Mutational analysis of a minibinder against a Bradyrhizobium protein

The target is a sugar-binding domain-containing protein from Bradyrhizobium sp.

Target sequence, possibly a single domain: LPFLMSSEKERDQMLRLQPIAHVRALAAKADVRLVGIGQMDQHAQILVDGFVTREELHDMMRRGAAGELTGWVFDTAGKIIDGGTNRRLTSVPPRIPAAALTVGAAVGKGKIPAIKAALKGRLINGLITDEATAAAILRG

Starting minibinder, 82 residues: SDISLEIQRDPEDDTLVINIRMKDFTKEEVRKIVRNIVEDILDLDEDEKVKIRIKNDKEEVEIDLVIKDGDISIEIDYKKLN

Here is the predicted structure of the unmutated complex.
């Protein structure tokens, strides 16, 4: 995940680089966004792919993590969690409420808490998912 | 199963449109689905305009839901399709 830096200091240094600043400006101006929603449990893709350590994941879980979107970790109300791995991100933070069409894509029962939180927190205003996940969300 | 869910924000009037296709549904199932959406998906502290459509080949239910200043108003319209 190229937008998750190894430290807050490195994130701050990277954000001052002109090419990264240009990419952030373009992403912030996008009219339509399609974003993946990730679970924040032992099966989290960011842990599997090595972008965070197990201790960092557990720290975010202790902080109330329900899910992540573009690396940004949020709680069950969809509120971006203060601190932790979020201090190392260079990606464009989610707008709250999302100002452009921002469609979340997610499949699987493990993602349901993250999907519900993202919708509740207005981090997304559209959703793509499969029939099984849809049924679980709707029937509760 | 034979259920689908599509959620999209309407860019013209900022309405959150929730389209649900279900092979069979009862009025009680409609009420449960609306309750789950309100409780699990919507932030009741924020003003919101929501349109929920639940349909199959025979009928459609259209629910207009408005959250304003913490109050929820709901209008349900049952329609037969030919």

All structures and effects on binding described here are predicted by computation rather than measured.

Design 1. The binder mutation Arg9→Ala lies in the first strand, where the arginine rests against target Asn125, shares a backbone hydrogen bond with it, and sits near the like charge of target Arg122. Scoring against the target places the variant above the starting design in predicted binding, and it becomes the running best. Ala9 keeps the interactions with Asn125, so the likely benefit is relief of charge repulsion with the strand pairing intact. Elsewhere, binder Ile41 gains a backbone hydrogen bond to target Arg122, and binder Asp2 now lies near target Glu131.

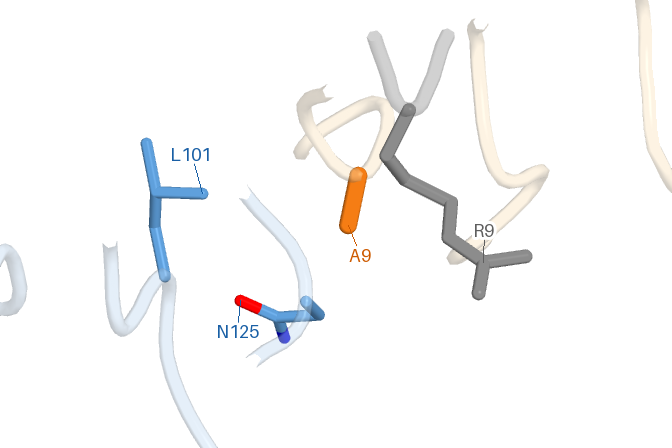
Binder Arg9→Ala, with the old side chain in gray, the new one in orange, and target Leu101 and Asn125 in blue. Throughout, dashed lines are the polar contacts of just the one model drawn; some don't hold up in repeat predictions, and the text doesn't count them.

Design 2. Asp2→His changes the binder loop residue near target Glu131, and Ile20→Leu changes a second-strand residue in contact with target Leu138. Checked in silico, the pair looks like a large downgrade and is discarded. The variant cannot be placed reliably on the target. The different branching of leucine may spoil the fit around Leu138, but the histidine could also be responsible.

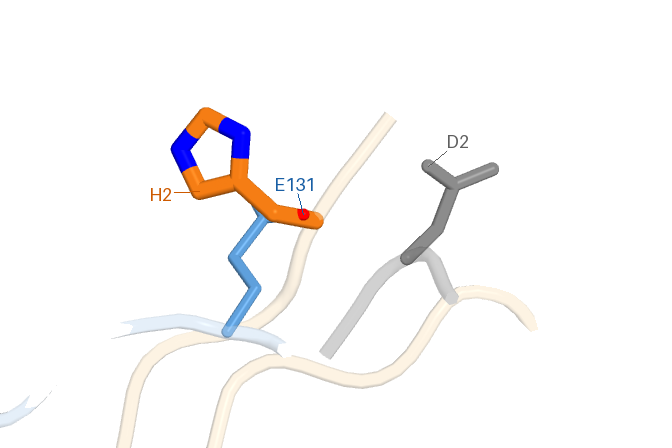
Asp2→His beside target Glu131, overlaid on the earlier design's pose.

Design 3. Ser1→His replaces the binder's first residue, which grazes target Arg139, and Glu48→Trp replaces a third-strand residue salt-bridged to target Arg122. The variant's predicted grip is far looser than before, and neither mutation is kept. Its binding geometry is uncertain. Exchanging a charge partner of Arg122 for a bulky neutral ring is a plausible cause, although that mutation is not tested alone.

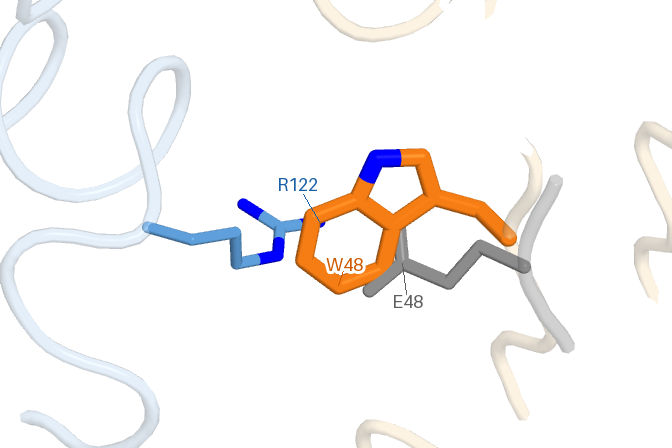
Glu48→Trp beside target Arg122, overlaid on the earlier design's pose.

Design 4. Ile7→Ala alters a first-strand binder residue that lies against target Leu119, Gly126 and Leu127 and pairs with the backbone of Leu127. Scoring puts its predicted binding far below that of the running best, so Ile7 stays. No dependable model of the complex emerges. Alanine can still form backbone hydrogen bonds, which suggests that strand pairing is insufficient here without a large nonpolar side chain to cover the target's leucines.

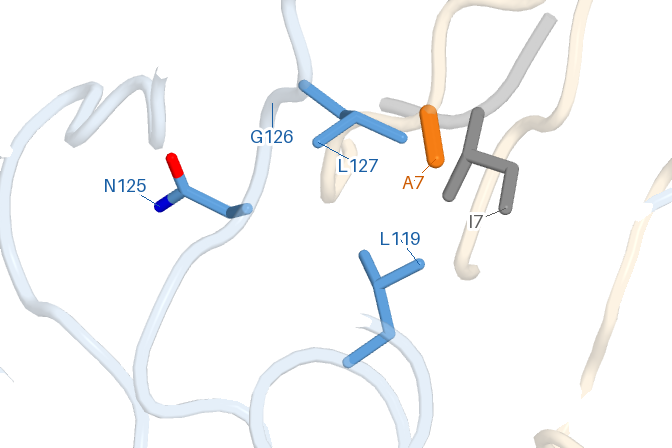
Ile7→Ala with target Leu119, Asn125, Gly126 and Leu127.

Design 5. Asn19→Asp affects a second-strand binder residue with no persistent target contact, and Glu39→Lys a first-helix residue with a backbone hydrogen bond to target Lys120. In silico, this appears to be a much poorer binder, and it is set aside. Its position on the target is unresolved, and the earlier contacts do not readily explain the loss. A lysine might be repelled by Lys120, or the aspartate might destabilize its strand.

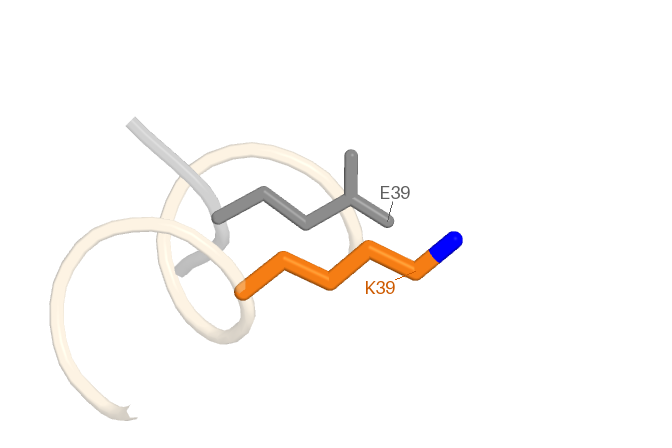
Glu39→Lys overlaid on the earlier design's pose, with no target residue near enough to draw.

Design 6. Asp2→Glu lengthens the binder's acidic side chain near target Glu131, while Gln8→Glu charges a first-strand residue that brushes target Leu26, Leu101, Asn125 and Gly126. The modelled grip is looser than before, and the running best stands. Binder Glu2 and Ile3 gain backbone hydrogen bonds to Glu131, while Glu8 loses touch with Leu26 and remains marginal to the others. The cost of placing a carboxylate beside leucines may outweigh the new bonds, though the two mutations are not separated.

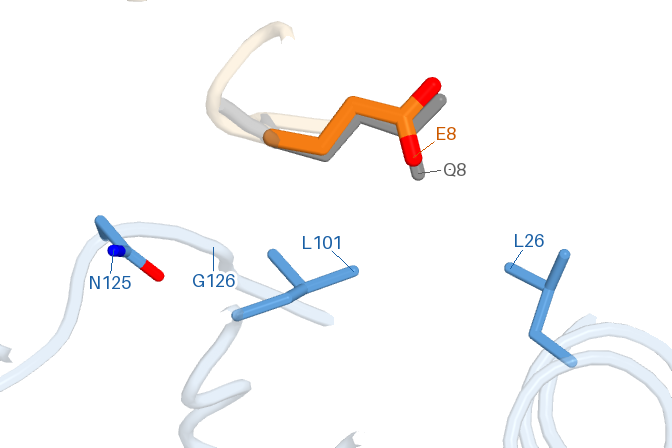
Gln8→Glu with target Leu26, Leu101, Asn125 and Gly126.

Design 7. Ile41→Leu in the binder's first helix is combined with Ile76→Glu in its fifth strand. Ile41 leans on target Leu119 and makes backbone hydrogen bonds to target Lys120 and Arg122, whereas Ile76 has no lasting target contact. Computed scoring places the pair well below the running best, and both are dropped. The complex cannot be modelled with confidence. Leucine may fit less well against Leu119, or glutamate may disturb the binder's own fold.

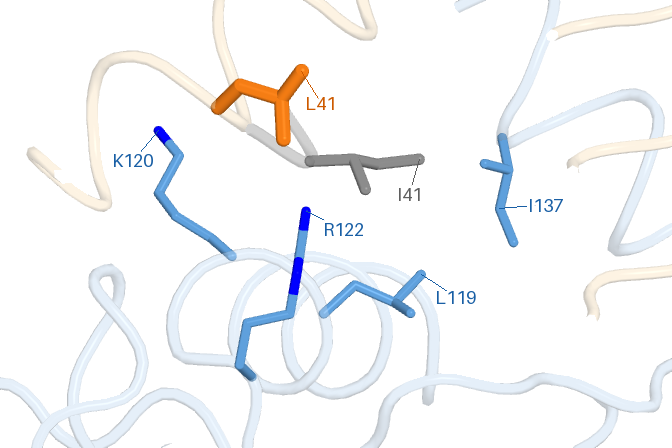
Ile41→Leu overlaid on the earlier design's pose, with target Leu119, Lys120, Arg122 and Ile137.

Design 8. Ile3→Tyr and Ile37→Phe introduce aromatic rings into the binder's first strand and first helix. Both isoleucines contact target Leu138, and Ile3 also meets target Ala135. The computational check indicates a severe downgrade, and the isoleucines are retained. No credible bound arrangement is found. Since both positions converge on the same target leucine, either ring could crowd a site already filled by smaller side chains.

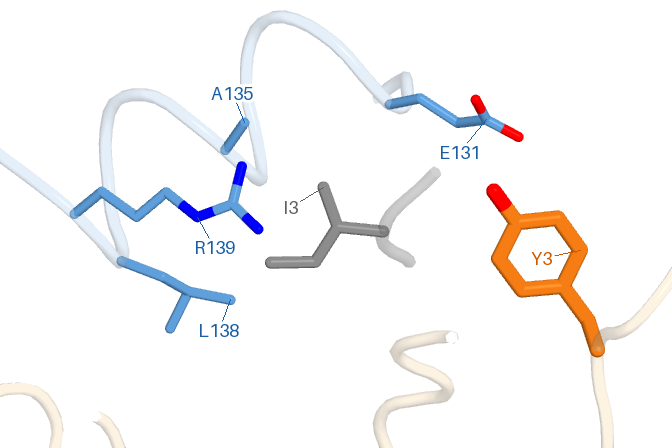
Ile3→Tyr overlaid on the earlier design's pose, with target Glu131, Ala135, Leu138 and Arg139.

Design 9. Ile20→Val shortens a binder side chain that touches target Leu138, and Asn36→Gln lengthens a first-helix side chain hydrogen-bonded to the backbone of that leucine. The variant is expected to hold the target less tightly than the running best and is not adopted. Val20 and Gln36 both contact Leu138, but the hydrogen bond is gone. Asparagine may have just the reach this bond requires, and valine may also bury less surface.

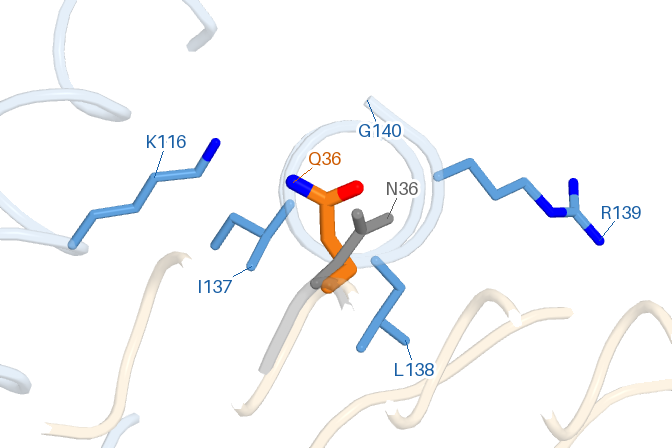
Asn36→Gln with target Lys116, Ile137, Leu138, Arg139 and Gly140.

Design 10. Leu5→Tyr enlarges a first-strand binder residue nestled against target Ala134, Ile137 and Leu138, and Ile33→Val trims a first-helix residue that also meets Leu138. Scoring predicts far weaker binding than for the running best, and neither mutation goes forward. The new contacts cannot be assigned reliably. Tyrosine may be too large and polar for this nonpolar face of the target helix, with the shorter valine possibly adding to the loss.

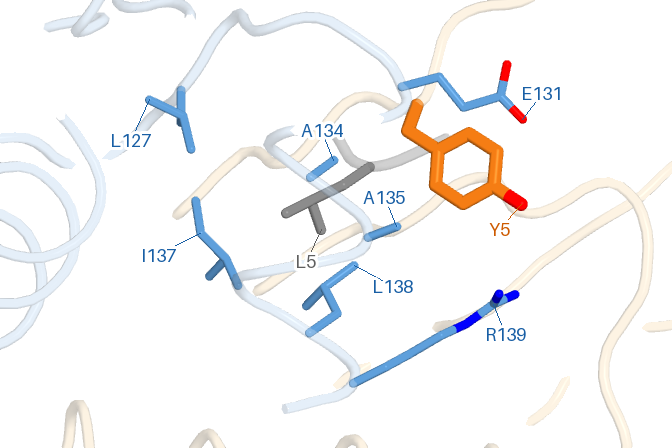
Leu5→Tyr with nearby target residues, including Leu127, Ala134, Ile137 and Leu138.

Design 11. Asp2→Asn neutralizes the binder residue beside the like charge of target Glu131. Checked in silico, the mutation looks like a wash, so the running best keeps Asp2. Asn2 makes only glancing contact with Glu131. The repulsion probably costs little at the end of the chain, where a side chain can turn toward solvent.

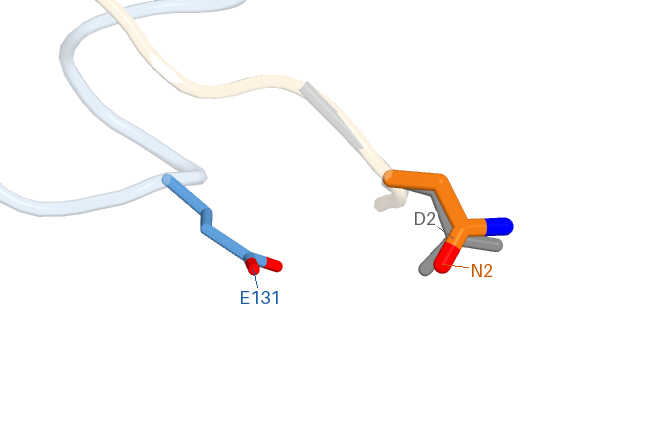
Asp2→Asn beside target Glu131.

Design 12. Asp40→Leu replaces a first-helix binder residue that lies against target Lys116 and forms a salt bridge with it, and Asp43→Glu extends a loop residue that skims target Lys120. The predicted grip is much looser than before, and both aspartates remain. The binding mode is left undefined. Leucine cannot pair with the charge of Lys116, which offers the simplest explanation, although a contribution from Glu43 is not excluded.

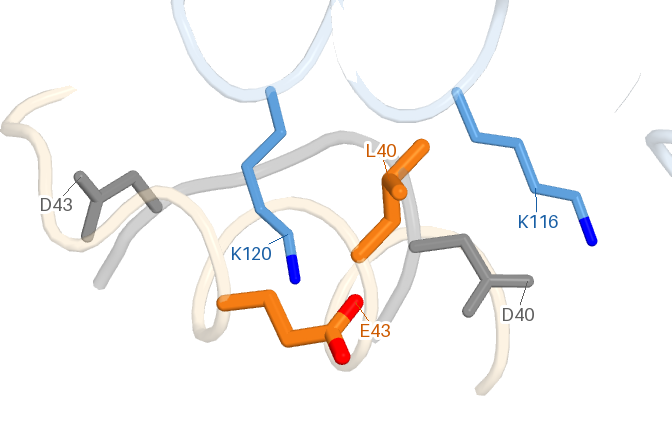
Asp40→Leu and Asp43→Glu overlaid on the earlier design's pose, with target Lys116 and Lys120.

Design 13. Gln8→Leu changes the binder residue in faint contact with target Leu26, Leu101, Asn125 and Gly126, and Glu39→Asn changes the one with a backbone hydrogen bond to target Lys120. Scoring places the pair above the running best in predicted binding, and both mutations are carried forward. Leu8 settles against Leu101, while Asn39 preserves the bond to Lys120. The new nonpolar contact is a plausible source of the gain and is consistent with the poorer result for the design containing Glu8, but neither mutation is isolated.

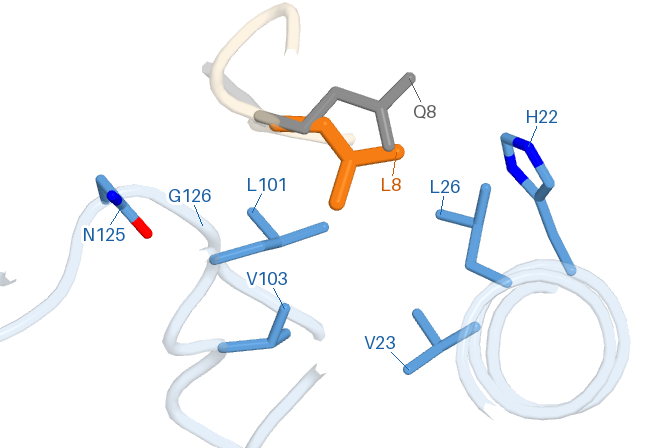
Gln8→Leu with nearby target residues, including Leu26, Leu101, Val103, Asn125 and Gly126.

Design 14. Pro11→Leu alters the loop following the binder's first strand, where the proline makes no consistent contact with the target. By computation this looks like an upgrade, and the variant becomes the running best. Leu11 reaches target Ala100 and Leu101, and binder Leu5 picks up contact with target Ile137 again. The leucine probably helps by extending the nonpolar patch begun by binder Leu8, and removing proline may also let the loop adjust.

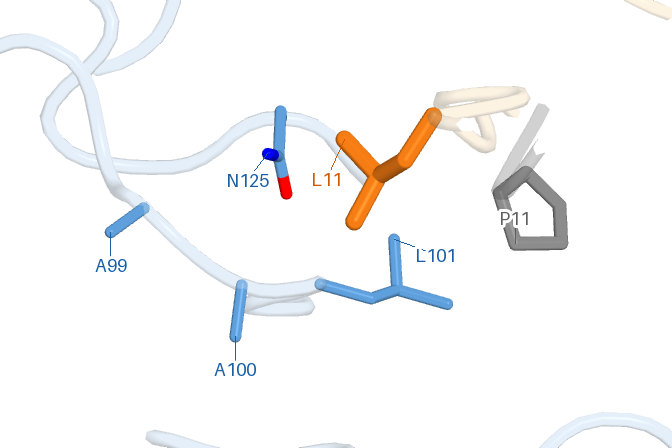
Pro11→Leu with target Ala99, Ala100, Leu101 and Asn125.

Design 15. Ile41→Leu is paired with Glu46→Tyr. In the running best, binder Ile41 contacts target Leu119 and has a backbone hydrogen bond to target Arg122, while the binder loop residue Glu46 has no stable target partner. The computed grip is far looser than before, and the pair is rejected. There is no trustworthy structure to inspect. A second large loss involving Leu41 points toward side-chain shape at this position, though the tyrosine may have its own cost.

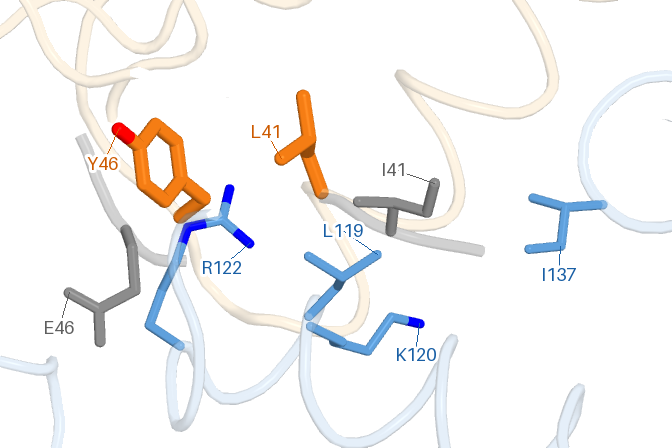
Ile41→Leu and Glu46→Tyr overlaid on the earlier design's pose, with target Leu119, Lys120, Arg122 and Ile137.

Design 16. Ile41→Leu, at the same contact with target Leu119 and Arg122, is combined with Asp43→Asn, at the binder loop residue lightly touching target Lys120. The in silico check shows a large downgrade, leaving the running best unchanged. The placement of the binder is again uncertain. Leu41 is common to three heavily disfavored designs with different companion mutations, suggesting that the β-branched shape of isoleucine matters here, although the mutation is never tested alone.

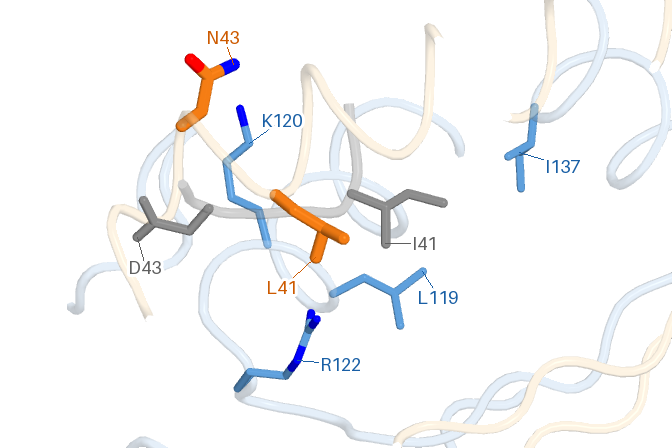
Ile41→Leu and Asp43→Asn overlaid on the earlier design's pose, with target Leu119, Lys120, Arg122 and Ile137.

The best overall is design 14, which carries Gln8→Leu, Arg9→Ala, Pro11→Leu and Glu39→Asn. It is predicted to bind far better than the starting design, and its interface is modelled with confidence.

Final sequence: SDISLEILADLEDDTLVINIRMKDFTKEEVRKIVRNIVNDILDLDEDEKVKIRIKNDKEEVEIDLVIKDGDISIEIDYKKLN

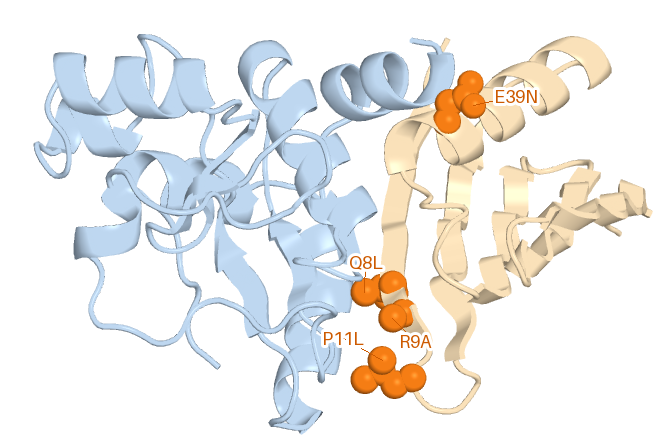
The final complex, with the target in pale blue, the binder in pale orange, and side chains that differ from the start as orange spheres.

For this target, the predictions favor a binder strand that pairs with the backbone of target Asn125 and Leu127, supported by aliphatic side chains from the strands and an adjacent helix. Binder Ile7 and Ile41 cover target Leu119, while binder Ile3, Leu5, Ile20, Ile33 and Ile37 surround target Leu138. Leucine at binder position 11, and probably at position 8, usefully extends this surface to target Leu101.

Around that nonpolar center, the predictions favor side chains that accommodate the target's positive charges. A small neutral residue suits binder position 9 near target Arg122, and acidic residues at binder positions 40 and 48 pair with target Lys116 and Arg122, respectively. Binder Asn36 reaches the backbone of target Leu138, whereas neutralizing binder Asp2 makes little predicted difference.

The clearest things to avoid in the binder are arginine at position 9 and truncation of Ile7. On the less direct evidence of paired mutations, the predictions also disfavor aromatic rings at positions 3, 5 and 37, a carboxylate at position 8, loss of the acids at positions 40 and 48, and leucine in place of Ile41.